Student: The target is a bacterial transcriptional regulator of the ArsR family. What is its binding site like?

Tutor: It combines an acidic loop with nearby strand, loop and helix surfaces, where charged side chains surround a small hydrophobic patch. All structures and binding changes here are computational predictions rather than observations.

Student: The target sequence is: MEERRLDLVAELLRALGHPLRLKILDFLREEERCVCEIIPAVGAEQSVVSKHLAVLRQAGVLEARKEGLRVLYRIRDPAILDLYDLAQDFVARRLGELAELAVGFQKPPKE

The starting antibody Fv is: VH: QVQLQESGPGLVKPSETLSLTCTVSGFPVSEANWHWVRQAPGKGLEWLGVIYQDGATRYNTPFTSRLTISVDTSKNQFSLKLSSVTAADTAVYYCARGLNYYLDHWGQGTLVTVSS VL: EIVLTQSPDFQSVTPKEKVTITCRASQSVNNYFHWYQQKPDQSPKLLIKHATTLASGIPSRFSGSGSGTDFTLTINSLEAEDAATYYCQQTYSKTRTFGQGTKLEIK

Predicted complex (target, then binder):
């Protein structure tokens, strides 16, 4: 039971662990979108985008529905966006630390 | 700390255009979605519309022909224009920041009365 | 349009009591659902996001539960400052909608 739960959490984190899949999340942040809109928004080939959408759907991050001839995707549970935002905040603090180190290397020696 | 403040005329004549501005402090207006919500005296909250980061807008159905929401990044503001107003448009108007589908910061609200 | 119906419309309550407010959606909204508090003559304030998650700075006596169509806001051990009107909101559809409000007053 507890091992199964950890496997599911790891699967979720793996599904989020790709820049193109995070770009898809950003595009879906406020509205559901059709595949026809997602492809140009993320700027990759249709087959590549379709593979990433399948990864996200299989992990339970996205759900899909048909509307006529269109397939619409949306984030299944919007709480995933808070997880993503927390990760972005973590990275932003790290970038700030690296920027301070770079400024220190640019300063002339005290001599 | 994010702060929002509505400003604009408190009195508007029938058939004219209601125009309000929300000034955003402590956060770039270009980095969130921005909403307008109103509340008629003694009534509940009514969502009016949103402007997204990419400039796209979505308006509540009764307002699609009368409502315009826009952003001015140079002043860090966004605004509302509601044309052809009637007494039914008398309300407190709130601006709000939208992230991840919820409204986490609200302005103080400004009462707009439509009366001759 | 997704209609949200709150119950009750009004409740007179005693401090320290547990208070429960319900909101029913006319169709499933998954967890695209939020609660707001509006004290007299004040702006609304976010209480609960995504059905169950407490917003920043909100006391732990507030909690949200539910998913899909039936949602509950609970105030465990009511305080006098909790006298306010409470609104539910769905953001599942493109047109966001609010419930009609539930007003809590202190006896």
């Amino acid at each position: 039971m507890e091992e199964r739960r950890l496997d599911l959490v790891a699967e979720l984190l793996r599904a989020l662990g790709h820049p193109l899949r995070l770009k898809i999340l950003d595009f879906l942040r406020e509205e559901e979108r059709c595949v026809c809109e997602i492809i140009p928004a993320v700027g990759a080939e249709q087959s590549v985008v379709s593979k990433h959408l399948a990864v996200l759907r299989q992990a339970g991050v996205l759900e899909a529905r048909k509307e006529g001839l269109r397939v619409l995707y949306r984030i299944r549970d919007p709480a995933i966006l808070d997880l993503y935002d927390l990760a972005q905040d973590f990275v932003a603090r790290r970038l700030g630390e690296l920027a301070e180190l770079a400024v220190g290397f640019q300063k002339p020696p005290k001599e | 700390q994010v702060q929002l403040q509505e400003s604009g005329p408190g009195l508007v004549k029938p058939s004219e255009t209601l125009s309000l501005t929300c000034t955003v402090s402590g956060f770039p207006v270009s980095e969130a979605n921005w909403h307008w919500v109103r509340q008629a005296p003694g009534k509940g909250l009514e969502w009016l519309g949103v402007i997204y980061q990419d400039g796209a807008t979505r308006y509540n159905t009764p307002f699609t022909s009368r409502l315009t929401i826009s952003v001015d990044t140079s002043k860090n503001q966004f605004s509302l224009k509601l044309s052809s107003v009637t007494a039914a448009d008398t309300a407190v108007y709130y601006c709000a920041r939208g992230l991840n589908y919820y409204l986490d910061h609200w302005g103080q609200g400004t009462l707009v009365t439509v009366s001759s | 349009e997704i209609v949200l119906t709150q119950s009750p419309d009004f409740q007179s309550v005693t401090p320290k009591e547990k208070v429960t407010i319900t909101c029913r959606a006319s169709q499933s909204v998954n967890n695209y659902f939020h609660w707001y508090q509006q004290k007299p003559d004040q702006s609304p304030k976010l209480l609960i996001k995504h059905a169950t998650t407490l917003a920043s700075g909100i006391p732990s006596r507030f909690s949200g539960s539910g998913s899909g169509t039936d949602f509950t806001l609970t105030i465990n051990s009511l305080e006098a400052e909790d006298a306010a009107t409470y609104y539910c909101q769905q953001t599942y559809s493109k047109t966001r909608t609010f419930g009609q409000g539930t007003k809590l007053e202190i006896k």

What does heavy Y52L do in the first round?

Tutor: It is predicted to boost binding and becomes the current lead. Numbering runs sequentially along each chain, and residues not marked heavy or light are the target's. Leucine still rests against Glu30 and Glu31 but loses tyrosine's hydrogen bond to Glu31. That glutamate gains a salt bridge with light Arg96, perhaps because the smaller side chain leaves room.

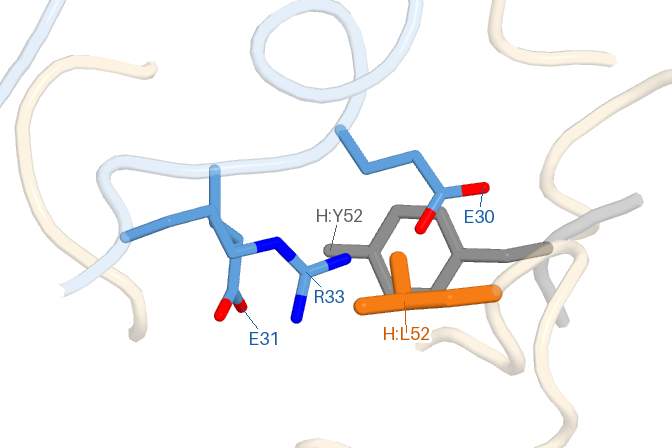
Heavy Y52L beside Glu30, Glu31 and Arg33, with the old side chain gray, the new one orange and target residues blue. These views use one predicted model apiece and draw its polar contacts as dashes; the description keeps to bonds found in a majority of the models.

Student: What about light N30Y?

Tutor: That brings a large predicted loss. Asparagine hydrogen-bonds to Glu63 and the Arg76 backbone, whereas the bulkier tyrosine makes neither bond and only grazes Arg74.

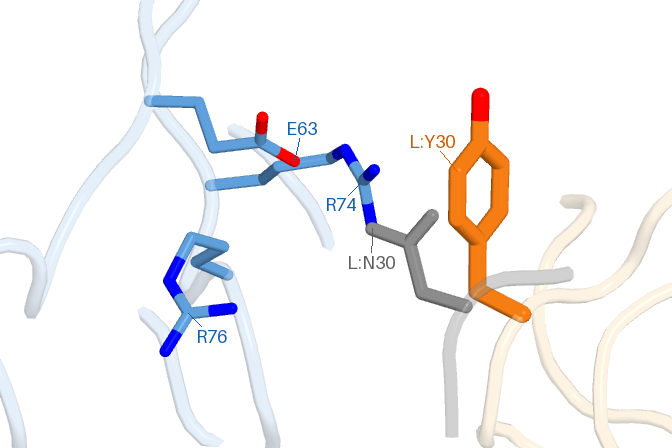
Light N30Y near target Glu63, Arg74 and Arg76.

Student: And heavy N33S + heavy Y102F?

Tutor: The calculation favors the pair, so both carry forward. Serine brushes Glu30 as asparagine does, and phenylalanine gives up a marginal contact with Asp82. These contacts don't explain the gain.

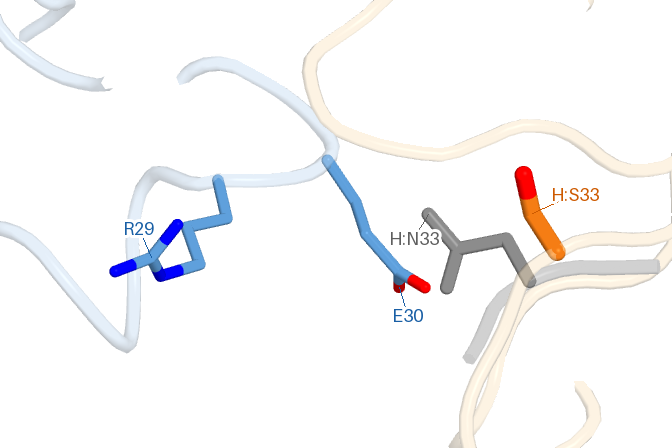
Heavy N33S near target Arg29 and Glu30.

Student: How does heavy Q53R fare?

Tutor: Predicted binding is essentially unchanged, so the current lead stays. Glutamine already hydrogen-bonds to Glu30. Arginine forms salt bridges with Asp26 and Glu30 but approaches the positive Arg29, which may cancel the benefit.

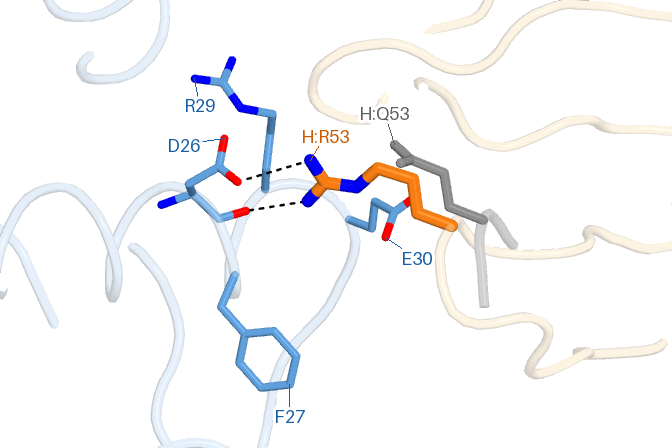
Heavy Q53R among target Asp26, Phe27, Arg29 and Glu30.

Student: What comes of heavy S33N + heavy Y101R + light Y32F?

Tutor: They are strongly disfavored by the calculation. In heavy CDR3, arginine loses tyrosine's packing against Leu81 and its bond to the Glu31 backbone. Light Phe32 lacks the hydroxyl to bond with the Ile75 backbone. Heavy Asn33 adds a bond to Glu30, but the three effects can't be separated.

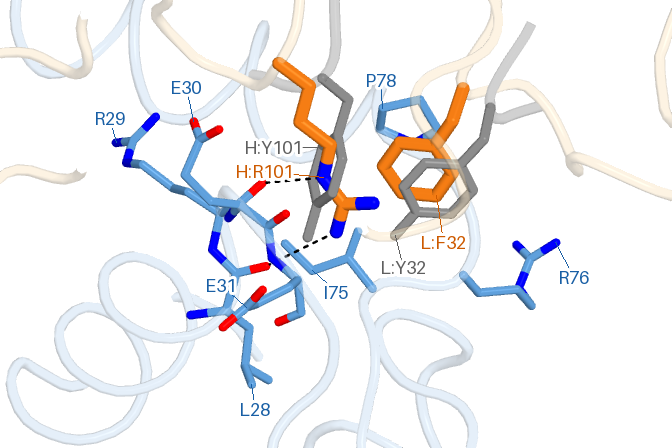
Heavy Y101R and light Y32F with target Leu28 through Glu31, Ile75 and Pro78.

Student: And heavy S33G + heavy N100Y + heavy Y101T?

Tutor: This set is predicted to diminish binding. Glycine's backbone bonds to Glu30, and heavy Tyr100 keeps asparagine's bond to Asp85 but not to Arg29. Threonine touches only Glu30, so losing heavy Tyr101's broad reach may contribute.

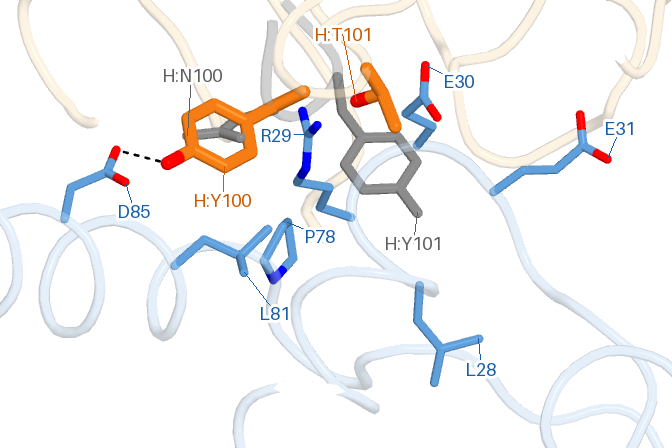
Heavy Y101T and heavy N100Y with target Leu28 through Glu31, Leu81 and Asp85.

Student: What about heavy L52I + heavy Y101I?

Tutor: The result is a predicted loss. Both isoleucines contact only Glu30, and heavy Tyr101's bonds to the Leu28 and Glu31 backbones disappear. Hydrophobicity alone seems insufficient, though either substitution could be responsible.

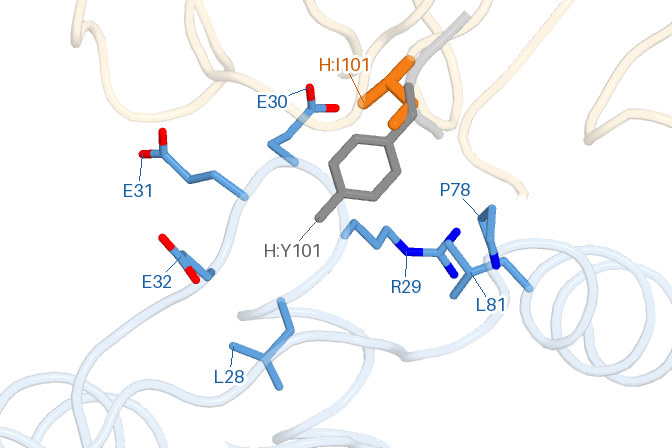
Heavy Y101I beside target Leu28 through Glu32, Pro78 and Leu81.

Student: What does heavy Y101K do alone?

Tutor: It is predicted to diminish binding sharply. Lysine loses both backbone bonds, retains packing only with Glu30, and puts a positive charge near Arg74, probably adding repulsion.

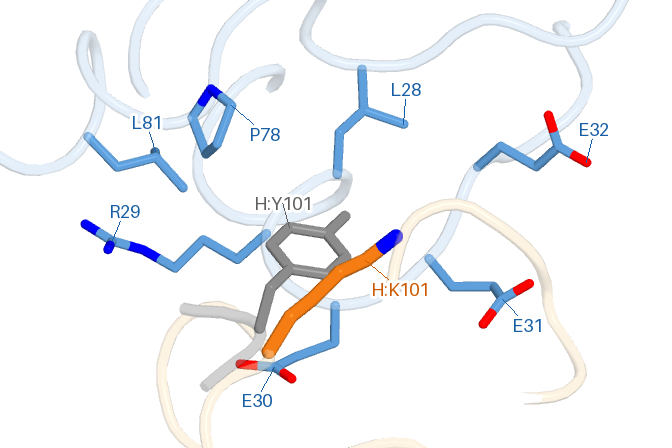
Heavy Y101K with target Leu28 through Glu32, Pro78 and Leu81.

Student: How about light Y32S + light T53V?

Tutor: The calculation strongly disfavors them. Serine loses tyrosine's bond to the Ile75 backbone and scarcely reaches Arg74 and Pro78. Valine forfeits only a faint contact with Asp82, so the missing ring is the likelier cause.

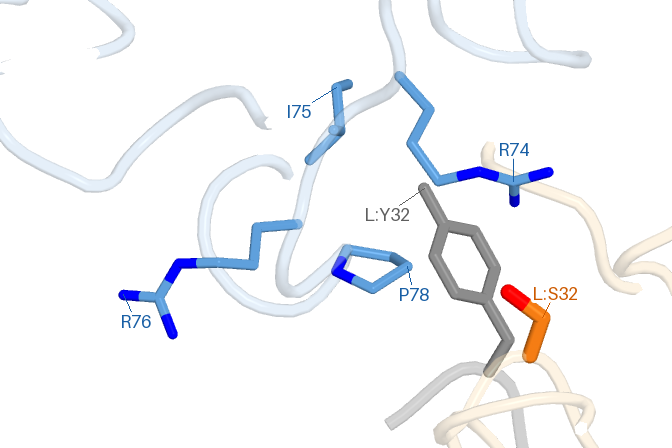
Light Y32S near target Arg74, Ile75, Arg76 and Pro78.

Student: And light N31D?

Tutor: The predicted loss is large. Asparagine hydrogen-bonds to Asp77, while aspartate, though similar in shape, sets one negative charge against another and likely repels it. Light His50 also loses its bond to Asp82.

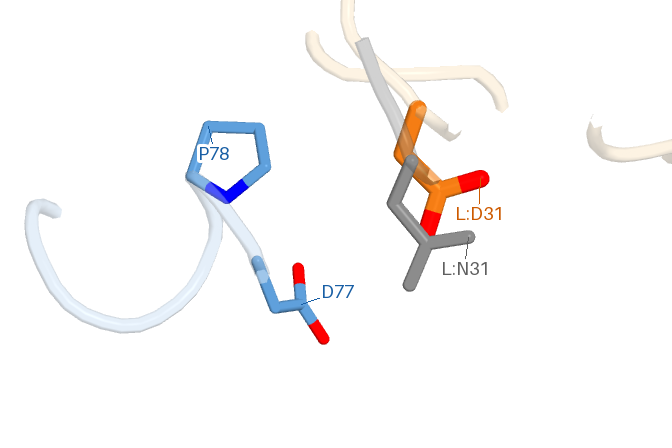
Light N31D beside target Asp77 and Pro78.

Student: What happens with heavy N100Y + light K49G + light Y92D?

Tutor: Predicted binding falls steeply, and the complex can't be modelled reliably, leaving the new contacts unknown. Glycine cannot keep light Lys49's salt bridge to Asp82, but that is only one possible cause.

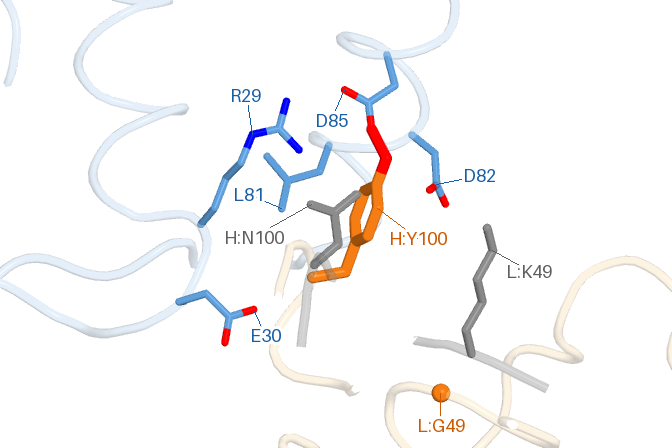
Heavy N100Y and light K49G with target Arg29, Leu81, Asp82 and Asp85.

Student: And heavy Q53E + heavy N100Q + light Y32H?

Tutor: This round gives a large predicted loss. Heavy Glu53 loses glutamine's hold on Glu30, plausibly through charge repulsion. Heavy Gln100 keeps the bond to Asp85 but not to Arg29, and light His32 keeps the Ile75 backbone bond but no longer lies against Arg74.

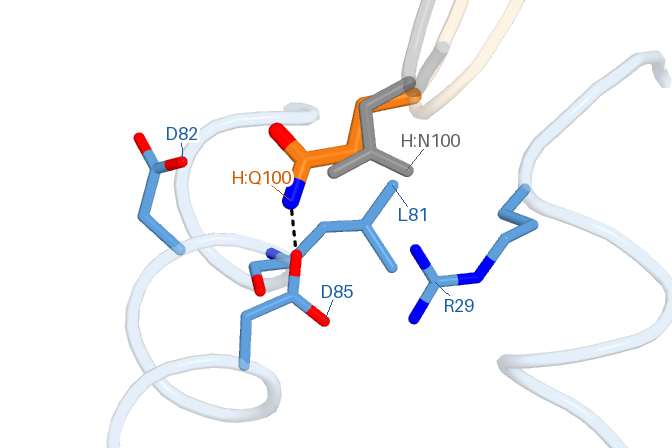
Heavy N100Q near target Arg29, Leu81, Asp82 and Asp85.

Student: What about heavy Q53R + heavy R58N + light R96K?

Tutor: Together they yield a predicted gain and become the current lead. Heavy Arg53 adds a salt bridge to Glu30 and a bond to the Asp26 backbone. Heavy Asn58 gives up a salt bridge to Glu31, while light Lys96 preserves one. Since heavy Q53R alone is neutral, the gain seems to need one or both of its partners.

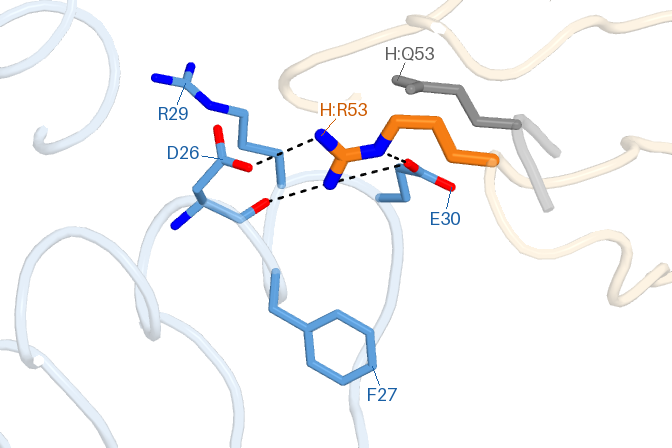
Heavy Q53R with target Asp26, Phe27, Arg29 and Glu30.

Student: How does heavy R53Y + light K94Y compare?

Tutor: It is heavily disfavored by the calculation. Heavy Tyr53 meets Phe27 but loses the Glu30 salt bridge and the Asp26 backbone bond. Light Tyr94 adds a hydrogen bond to Glu32, apparently without compensating.

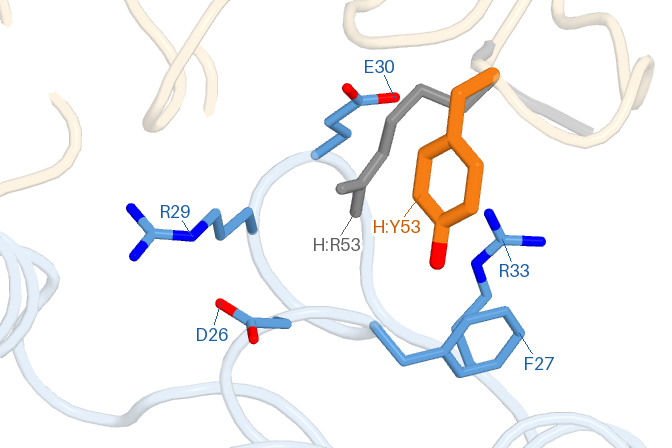
Heavy R53Y among target Asp26, Phe27, Glu30 and Arg33.

Student: And heavy Y101R by itself?

Tutor: It is predicted to diminish binding. Arginine bonds to the Arg29 backbone in place of those of Leu28 and Glu31, and loses packing with Leu28 and Leu81. Despite its acidic neighbors, it forms no salt bridge.

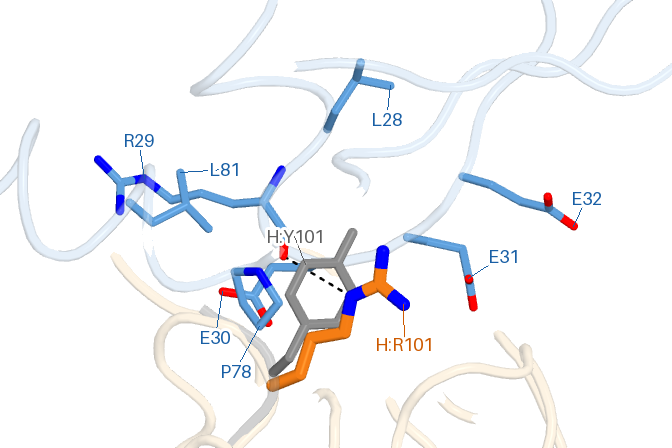
Heavy Y101R beside target Leu28 through Glu32, Pro78 and Leu81.

Student: What does heavy Y101V give?

Tutor: It gives a predicted loss. Valine touches only Glu30, probably being too short to span the site, and has no hydroxyl for tyrosine's two backbone bonds.

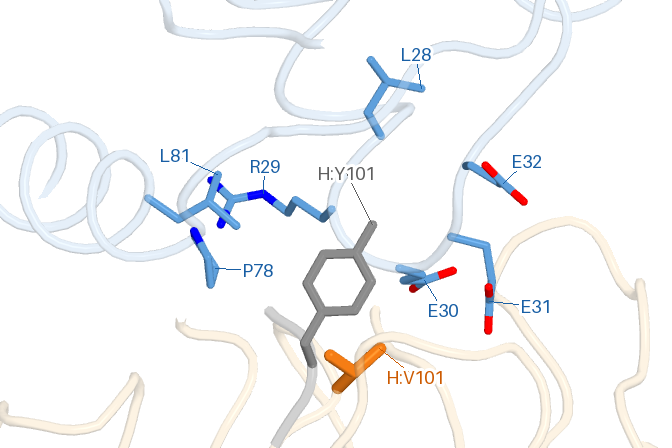
Heavy Y101V near target Leu28 through Glu32, Pro78 and Leu81.

Student: Which variant ranks highest overall?

Tutor: The one with heavy N33S + Y52L + Q53R + R58N + Y102F and light R96K, whose predicted gain over the start is large. Its sequence is: VH: QVQLQESGPGLVKPSETLSLTCTVSGFPVSEASWHWVRQAPGKGLEWLGVILRDGATNYNTPFTSRLTISVDTSKNQFSLKLSSVTAADTAVYYCARGLNYFLDHWGQGTLVTVSS VL: EIVLTQSPDFQSVTPKEKVTITCRASQSVNNYFHWYQQKPDQSPKLLIKHATTLASGIPSRFSGSGSGTDFTLTINSLEAEDAATYYCQQTYSKTKTFGQGTKLEIK

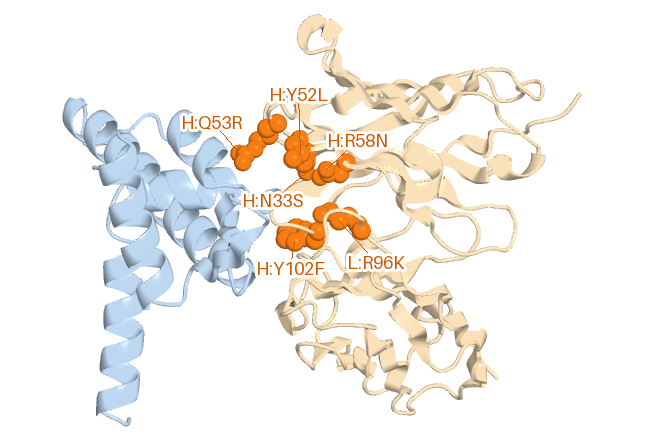
The final complex, with the target pale blue, the binder pale orange and side chains that differ from the start as orange spheres.

Student: So what does this target want from a binder?

Tutor: The predictions favor tyrosine at heavy 101, reaching Leu28 and Leu81 while bonding to the target backbone. Every variant replacing it ranks lower. Around Glu30 and Glu31, they favor leucine over tyrosine at heavy 52, and the combination of heavy Arg53, heavy Asn58 and light Lys96.

On the light chain, they favor small neutral amides at 30 and 31, facing Glu63 and Asp77. Light Tyr32 bonds to the Ile75 backbone, light Lys49 pairs with Asp82, and heavy Asn100 links Arg29 and Asp85, though the evidence for these three comes only from combined substitutions.

The predictions argue against an acid beside Asp77, a bulky ring at light 30, and short or positive side chains at heavy 101, however acidic the surroundings.